Designing a nanobody against a PadR family regulator

The target is a PadR family transcriptional regulator from the Terrabacteria group.

Target sequence: MAKRKVSNMLALAVLSLLTERPMHPYEISSVMQMRQLSTVIKLNNSSLYSVMEALQREELIVPVETQREGRYPERTIYATTDAGRRELFDWLRMLLRKPVTEYTQFAAGLAFLSHLPPAEVTTLLEEQARYVREEISSIRAIIEKADHLGVDRLFLIEDRYSLTLLEARLTFVQQLIQEINDGTLTEMRDEQRIWKVTRPELASLGSDLEKGHDKTDDNPIRNDATSSR

Starting nanobody, numbered sequentially along the chain: QVQLQESGGGLVQAGGSLRLSCAASGNIDGFLMMGWYRQAPGKERELVAGIYFFGKTNYADSVKGRFTISRDNAKNTVYLQMNSLKPEDTAVYYCAVLFKPGFRGRSLSDYWGQGTQVTVSS

Predicted structure:
């Protein structure tokens, strides 16, 4: 993957479509929109033409039909070359063979969640679970409708993959909420749930309010040796 | 945006033949499958025959060998040749165009004709 000359995922889609048949760039955009590929690959017109220019520069696609009348540059039809088809197949093999680390924004949120109070985190995670349940329901309906309409399972593989990931996320979120609520990650203090591992000043503040007065009446630590610093 | 018009239905004797036509208007670029479905009274709508954008066909087991789906790309028209018709083939036949659902947040896009009645008498 690091060795690819054109690595924008839009290029993969363009190579795939042009391998099906030669197309005009407008037609490529239309097919991608009708197949809703923009939900997987970010699509915009400037990116499409930039990607196609790069693919042509690398000789992975070529113009097949030139309009000598020259009135309509948008009438240029492209096709994949032998090199373009080999690139498509090699790229697909790499994507299916070797996992690439993928980072989600949710994972970043989890990494830093302890900056928020546990009660707030559970509230936010319950909202997350609601959104995830809605998305799971939507994808299940799509898969069921496609099955009912006789669409082969082959054309729903990526939807089934997305469903699997969402189901796993829901399970994890529900388990995390339970761990926060049952005290695995937290403890109760003064009617507030706090993280067991908290900032020292919060733990010290509670201790100082209850025990600091007892020590100050003896002041054994207050002797001049302790004022250094 | 996609409109479908069926024709060719009617009344036929058992063992007879009919040819259904479905003309599509509007933009069908990027369709996944065009097909024929049928619904008999009191039954669920079922796939009869489909043809994918790359030409592969599929058929319900009950019609294999008797029905043939074909497509005229130039006219955006799909045909269903129905031979050796049986009384159980009696149904309203619908033409449909299906587009592959998106990766997330999008339903399967499907467009349907109004249907045409096929009646097979004993």
């Amino acid at each position: 993957m690091a060795k690819r000359k054109v690595s924008n995922m839009l290029a993969l889609a363009v190579l795939s479509l042009l391998t099906e048949r030669p197309m005009h760039p407008y037609e490529i955009s239309s097919v991608m929109q009708m197949r809703q590929l923009s939900t997987v690959i970010k699509l915009n017109n400037s990116s499409l033409y930039s990607v196609m220019e790069a693919l042509q520069r690398e000789e992975l696609i070529v113009p097949v039909e030139t309009q000598r009348e020259g009135r309509y540059p948008e009438r240029t039809i492209y096709a994949t070359t032998d090199a373009g088809r080999r690139e498509l197949f090699d790229w697909l093999r790499m994507l299916l063979r070797k996992p690439v680390t993928e980072y989600t924004q949710f994972a970043a949120g989890l990494a830093f969640l302890s900056h928020l109070p546990p009660a707030e985190v559970t509230t936010l995670l319950e909202e997350q679970a609601r959104y995830v349940r809605e998305e799971i329901s939507s994808i299940r309906a799509i898969i069921e409708k496609a099955d009912h309409l006789g669409v082969d399972r082959l054309f729903l593989i990526e939807d089934r993959y997305s469903l699997t990931l969402l189901e796993a996320r829901l399970t994890f979120v529900q388990q995390l909420i339970q761990e926060i609520n049952d005290g695995t990650l937290t403890e109760m203090r003064d009617e507030q749930r706090i993280w067991k591992v908290t900032r020292p000043e919060l733990a010290s503040l509670g201790s100082d309010l209850e025990k600091g007065h007892d020590k100050t009446d003896d002041n054994p630590i207050r002797n001049d040796a302790t004022s250094s610093r | 945006q996609v409109q479908l018009q069926e024709s060719g239905g009617g009344l036929v004797q058992a063992g007879g033949s009919l040819r259904l036509s479905c003309a599509a208007s509007g933009n069908i670029d990027g369709f996944l499958m065009m097909g024929w479905y049928r619904q008999a009274p009191g039954k669920e709508r079922e796939l009869v025959a489909g043809i994918y954008f790359f030409g592969k066909t599929n058929y319900a087991d009950s019609v294999k060998g008797r029905f043939t789906i074909s497509r005229d790309n130039a006219k955006n028209t799909v045909y269903l040749q129905m031979n050796s018709l049986k009384p159980e083939d009696t149904a309203v036949y619908y033409c449909a165009v299906l587009f592959k659902p998106g990766f997330r947040g999008r339903s399967l896009s499907d467009y349907w004709g109004q249907g045409t009645q096929v009646t097979v008498s004993s």

All structures and binding effects here are computed, not measured.

What do the binder replacements D29I, Y52D, F53M and R106Q do to the starting design?

Result: Predicted binding is weaker. Ile29 removes a negative charge near target Glu27, but Asp52 lacks the tyrosine's hydrogen bond to the backbone of target Asp152. Binder Phe103 also loses contacts, and these losses may outweigh the relief from repulsion.

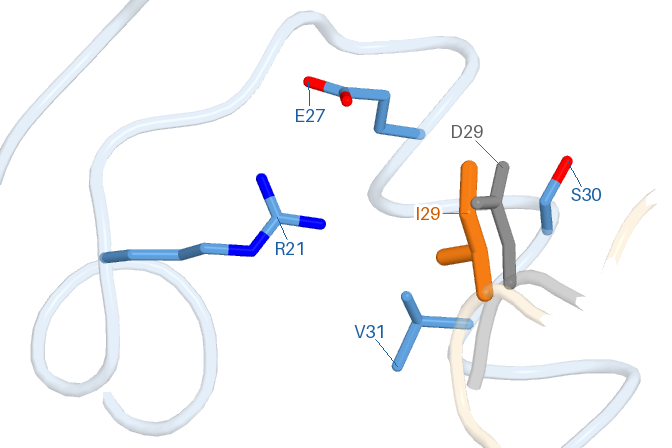
D29I, with the old side chain gray, the new one orange, and target residues including Glu27 and Val31 blue. Throughout, dashed lines are the polar contacts of just the one model drawn; the description keeps to bonds found in a majority of the models.

How does the starting design respond to G30P and Y52F?

Result: The pair is predicted to diminish binding. Pro30 meets target Met34 but gives up a backbone hydrogen bond to target Arg35. Phe52 still rests on target Phe155 but, lacking a hydroxyl, no longer bonds to target Asp152.

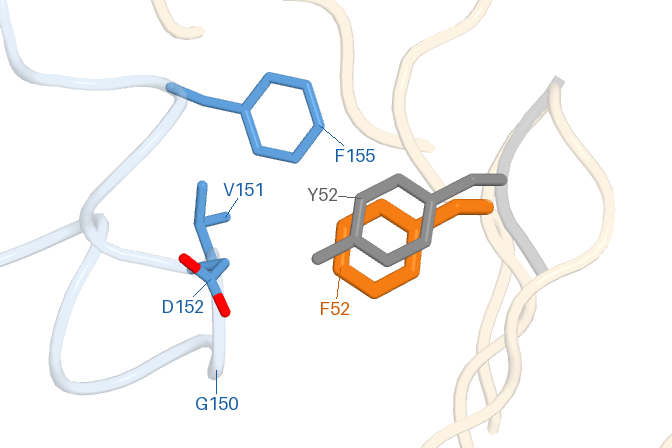
Y52F beside target Asp152 and Phe155.

What if Y52F is paired with N27Y?

Result: Predicted binding is much weaker. Both new rings lie against the target, but hydrogen bonds to its Ser30 and Asp152 disappear, as does the one from binder Phe103 to target Thr39. Gains elsewhere apparently cannot compensate.

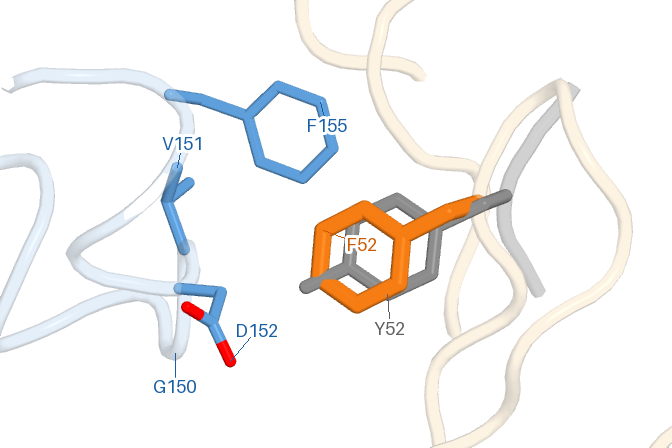
Y52F with target Val151, Asp152 and Phe155.

What about L98E, G102D, F103M and R106G, all in the binder's CDR3 loop?

Result: The set is predicted to be severely damaging, and no reliable complex emerges. Leu98 originally touches target Leu149, a greasy neighbor that probably suits glutamate poorly, but the new contacts are unknown.

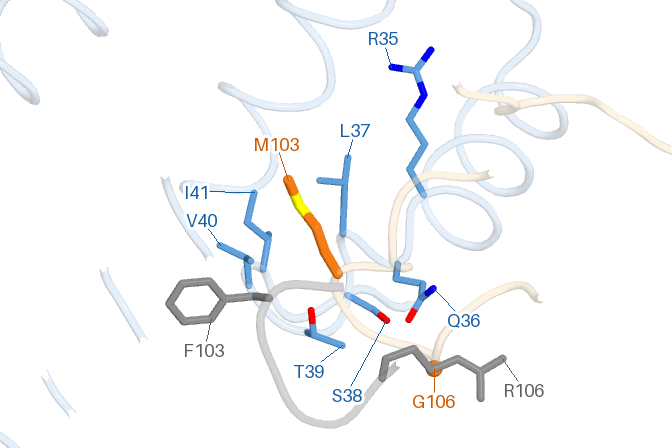
F103M and R106G overlaid on the earlier pose, near target Gln36, Thr39 and Val40.

What happens with N58K and P101R?

Result: The pair is predicted to boost binding, and both enter the working design. In CDR2, the longer Lys58 reaches the backbone of target Gly150 with a hydrogen bond. Arg101 trades proline's contacts with target Ile142 and Leu156 for Gln36, while binder Arg106 gains a salt bridge to target Asp159. Either replacement could be responsible.

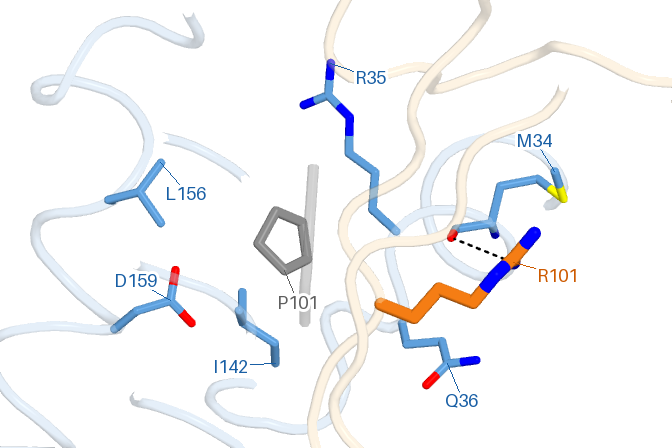
P101R among target Gln36, Ile142 and Leu156.

How do M33N and G102R affect this working design?

Result: Predicted binding falls sharply, and the binder's placement becomes uncertain. Met33 and Gly102 only graze the target, so their contacts do not explain the drop. Arginine may fit poorly where glycine allows a tight turn.

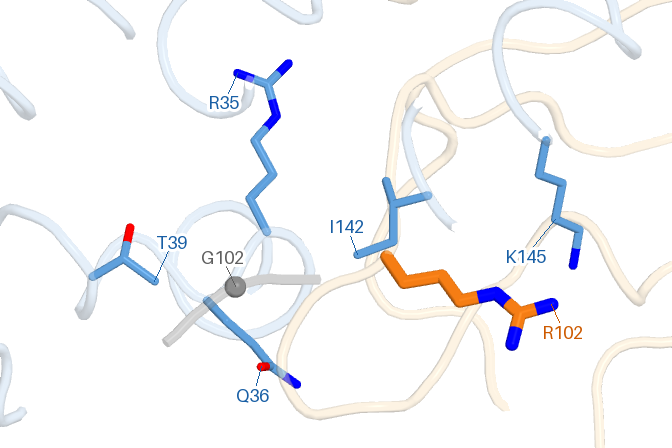
G102R overlaid on the earlier pose, near target Arg35, Gln36 and Thr39.

What comes of F53Y, F54N, G102S and L108Q?

Result: The combination is predicted to be advantageous and is carried forward. Tyr53 settles against target Glu20, Arg35 and Phe155, and Asn54 also meets Phe155, where the preceding phenylalanines make little contact. Gln108 lets go of target Lys145, but the backbone of Ser102 now bonds to it. A closer CDR2 fit plausibly contributes.

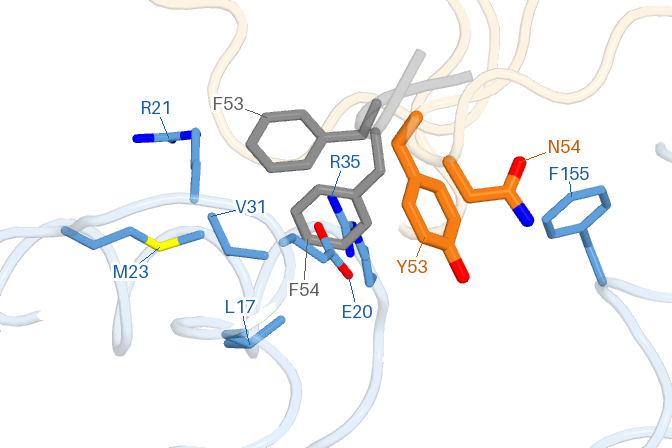
F53Y and F54N with target Glu20, Arg35 and Phe155.

What is the effect of Y53I and K58D?

Result: Predicted binding is far weaker. Ile53 keeps target Arg35 but loses the ring's contacts with Glu20 and Phe155. Asp58 forfeits the bond to target Gly150 and sits close to target Asp152, where like charges probably repel.

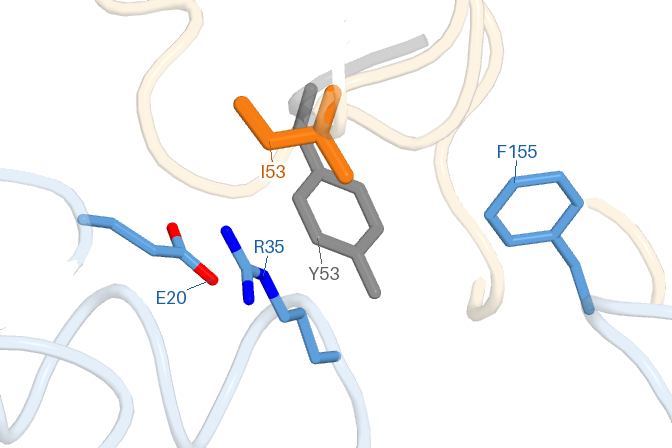
Y53I beside target Glu20, Arg35 and Phe155.

How does a design with D29S, M33L, S102F and R104Y fare?

Result: Predicted binding is stronger, and all four join the working design. Ser29 turns a like-charge encounter with target Glu27 into a hydrogen bond. Phe102 adds nonpolar contact with target Met34 while keeping the backbone bond to Lys145. Tyr104 gives up a salt bridge to target Glu135 but hydrogen-bonds to Asp159, and binder Lys58 now pairs with target Asp152. Leu33 has no lasting contact.

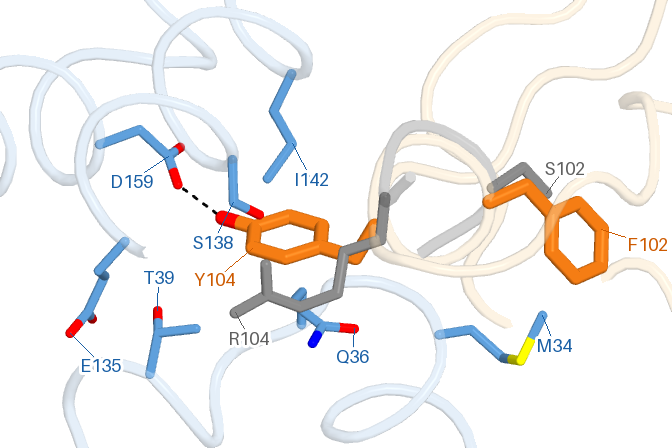
R104Y and S102F among target Met34, Gln36, Ile142 and Asp159.

What follows from G30L, Y52F, K100R and D110T?

Result: They are predicted to diminish binding greatly, leaving no dependable pose. In the working design, Lys100 pairs with target Glu158 and Asp159, and Asp110 with target Lys145. Arginine changes the geometry and threonine removes the charge, so both links may suffer, alongside the loss of the Tyr52 hydroxyl.

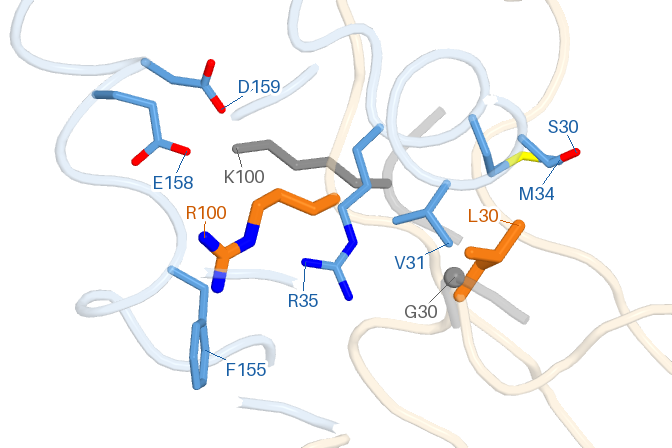
K100R and G30L with target Met34, Arg35, Glu158 and Asp159.

What about Y52R, N54W, R101L and D110Y?

Result: Predicted binding is much weaker, and the binder cannot be placed with confidence. Tyr110 cannot form a salt bridge with target Lys145, and Arg52 and bulky Trp54 may upset the fit around target Phe155.

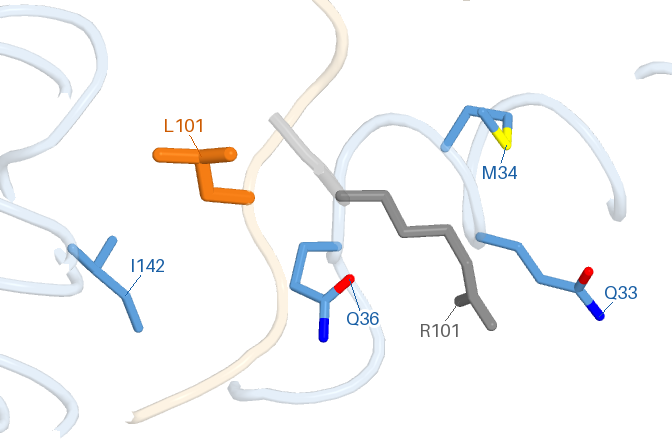
R101L overlaid on the earlier pose, near target Gln33 and Met34.

What do L32F and R101N change?

Result: The pair is predicted to be highly damaging. Phe32 touches the same target residues as leucine, Val151 and Phe155. Asn101 keeps its backbone bond to target Met34 but no longer reaches Gln33. Binder Phe102 loses target Met34 and Lys145, and binder Leu98 loses target Leu149, suggesting a wider disturbance of CDR3.

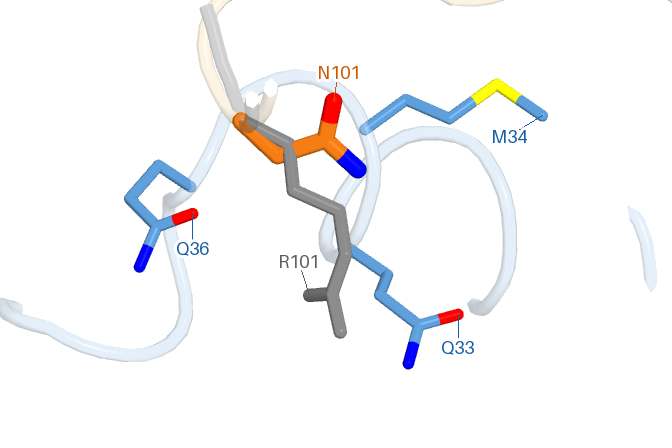
R101N beside target Gln33, Met34 and Gln36.

How do N27Q, Y53Q, L98I and Y104W play out?

Result: Predicted binding drops steeply. Trp104 lies against target Glu135 and lacks tyrosine's bond to Asp159, while Gln53 loses target Arg35. Ile98 retains target Leu149, and position 27 stays peripheral. Losing the salt bridge from binder Lys58 to target Asp152 may add to the cost.

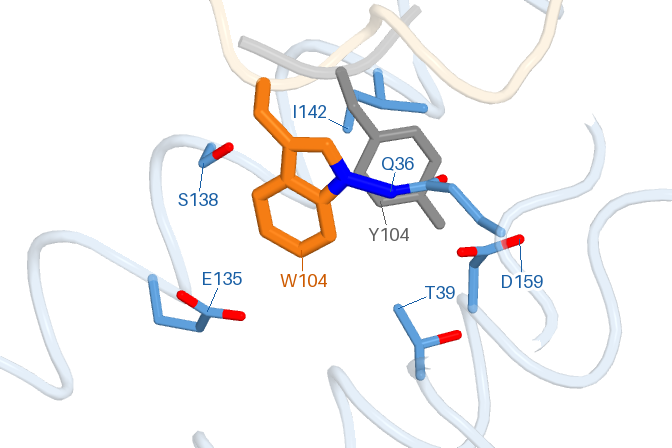
Y104W with target Glu135, Ile142 and Asp159.

What if the replacements are G30W, F102Y, F103H and Y104H?

Result: They are predicted to diminish binding substantially. Tyr102 and His103 engage target Gln36, abandoning contacts that include Lys145 and Leu149, and His104 loses the bond to target Asp159. Trp30 meets target Met34, which position 102 vacates. Crowding or the more polar rings may be rearranging the loop.

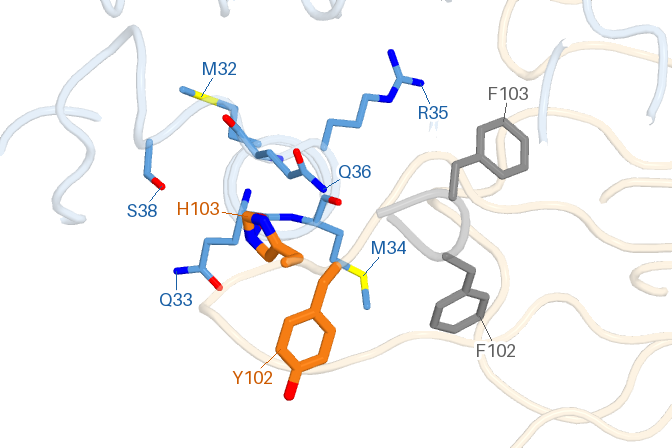
F103H and F102Y near target Met34 and Gln36, with the old binder overlaid on the new pose.

What happens with Y52R, Y53K, F102Y and F103G?

Result: Predicted binding is far weaker, with no trustworthy model of the complex. Glycine removes the ring that covers target Lys145, Ala146 and Leu149, while Arg52 and Lys53 replace the aromatics against target Phe155. Lost nonpolar contact is a plausible cause.

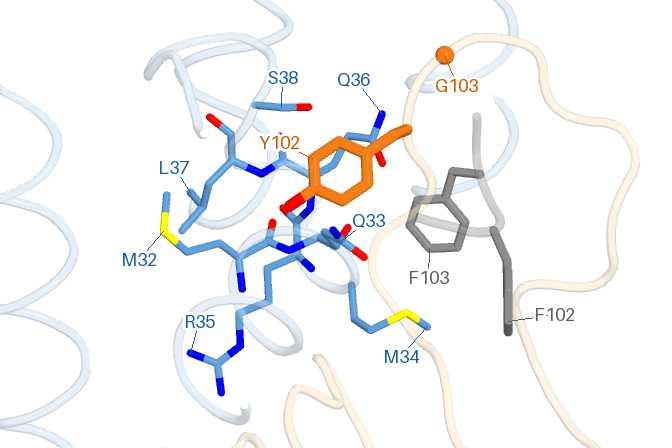
F102Y and F103G overlaid on the earlier pose, near target Met34, Arg35 and Gln36.

How does the working design respond to Y52F, L98K, F103W and Y104D?

Result: The set is predicted to be very damaging, and its pose is unresolved. Judging from the old contacts, Lys98 would bring a charge to target Leu149, and Asp104 would face another acid, target Asp159.

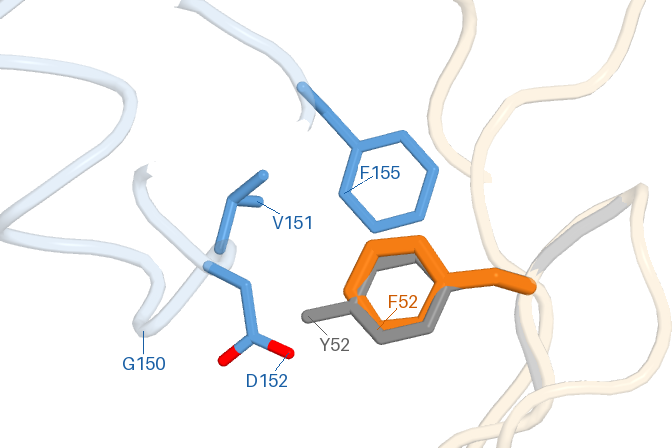
Y52F overlaid on the earlier pose, near target Asp152 and Phe155.

What do G30D, Y52L, N54S and F102W bring?

Result: Predicted binding weakens greatly, and no convincing arrangement appears. Leu52 cannot reproduce tyrosine's bond to target Asp152, and Trp102 may be too large for the space by target Met34.

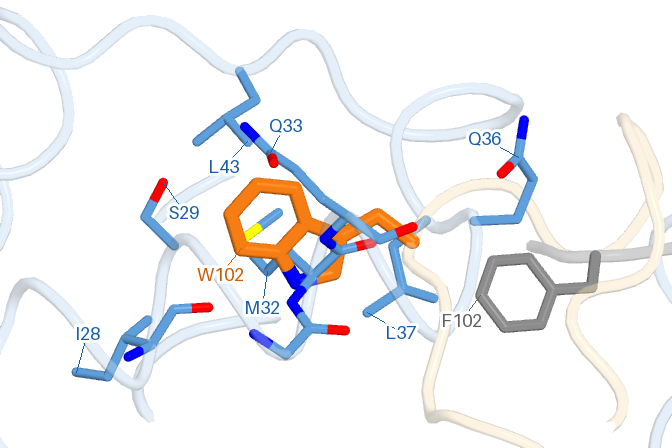
F102W overlaid on the earlier pose, near target Met32, Gln33 and Gln36.

The best design overall carries D29S, M33L, F53Y, F54N, N58K, P101R, G102F, R104Y and L108Q. Its modelled interface is confident, and its predicted binding is much stronger than the starting design's.

Final sequence: QVQLQESGGGLVQAGGSLRLSCAASGNISGFLLMGWYRQAPGKERELVAGIYYNGKTKYADSVKGRFTISRDNAKNTVYLQMNSLKPEDTAVYYCAVLFKRFFYGRSQSDYWGQGTQVTVSS

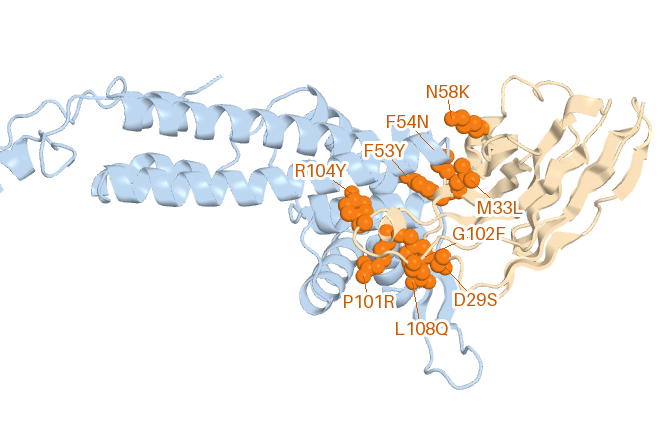
The final complex, with the target pale blue, the binder pale orange and side chains that differ from the start as orange spheres.

The predictions favor a binder that covers the target's nonpolar patches with hydrophobic or aromatic side chains. Binder Tyr37, Leu98, Phe103 and Trp112 gather around target Leu149; binder Leu32, Tyr52 and Tyr53 around target Phe155; and binder Phe99 and Phe102 around target Met34, whose backbone also bonds to binder Lys100 and Arg101.

They also favor matched charges: lysines at binder positions 56 and 58 for target Asp152, lysine at 100 for target Glu158 and Asp159, and aspartate at 110 for target Lys145. Hydroxyls on binder Ser29, Tyr52 and Tyr104 suit target Glu27, the Asp152 backbone and Asp159, respectively.

The predictions argue against placing acids beside the target's acids, adding charge at binder position 98, or replacing binder Gly30, Tyr52 or Phe103. Every design changes several residues at once, so these preferences are inferred from combinations, and none is established for a single replacement.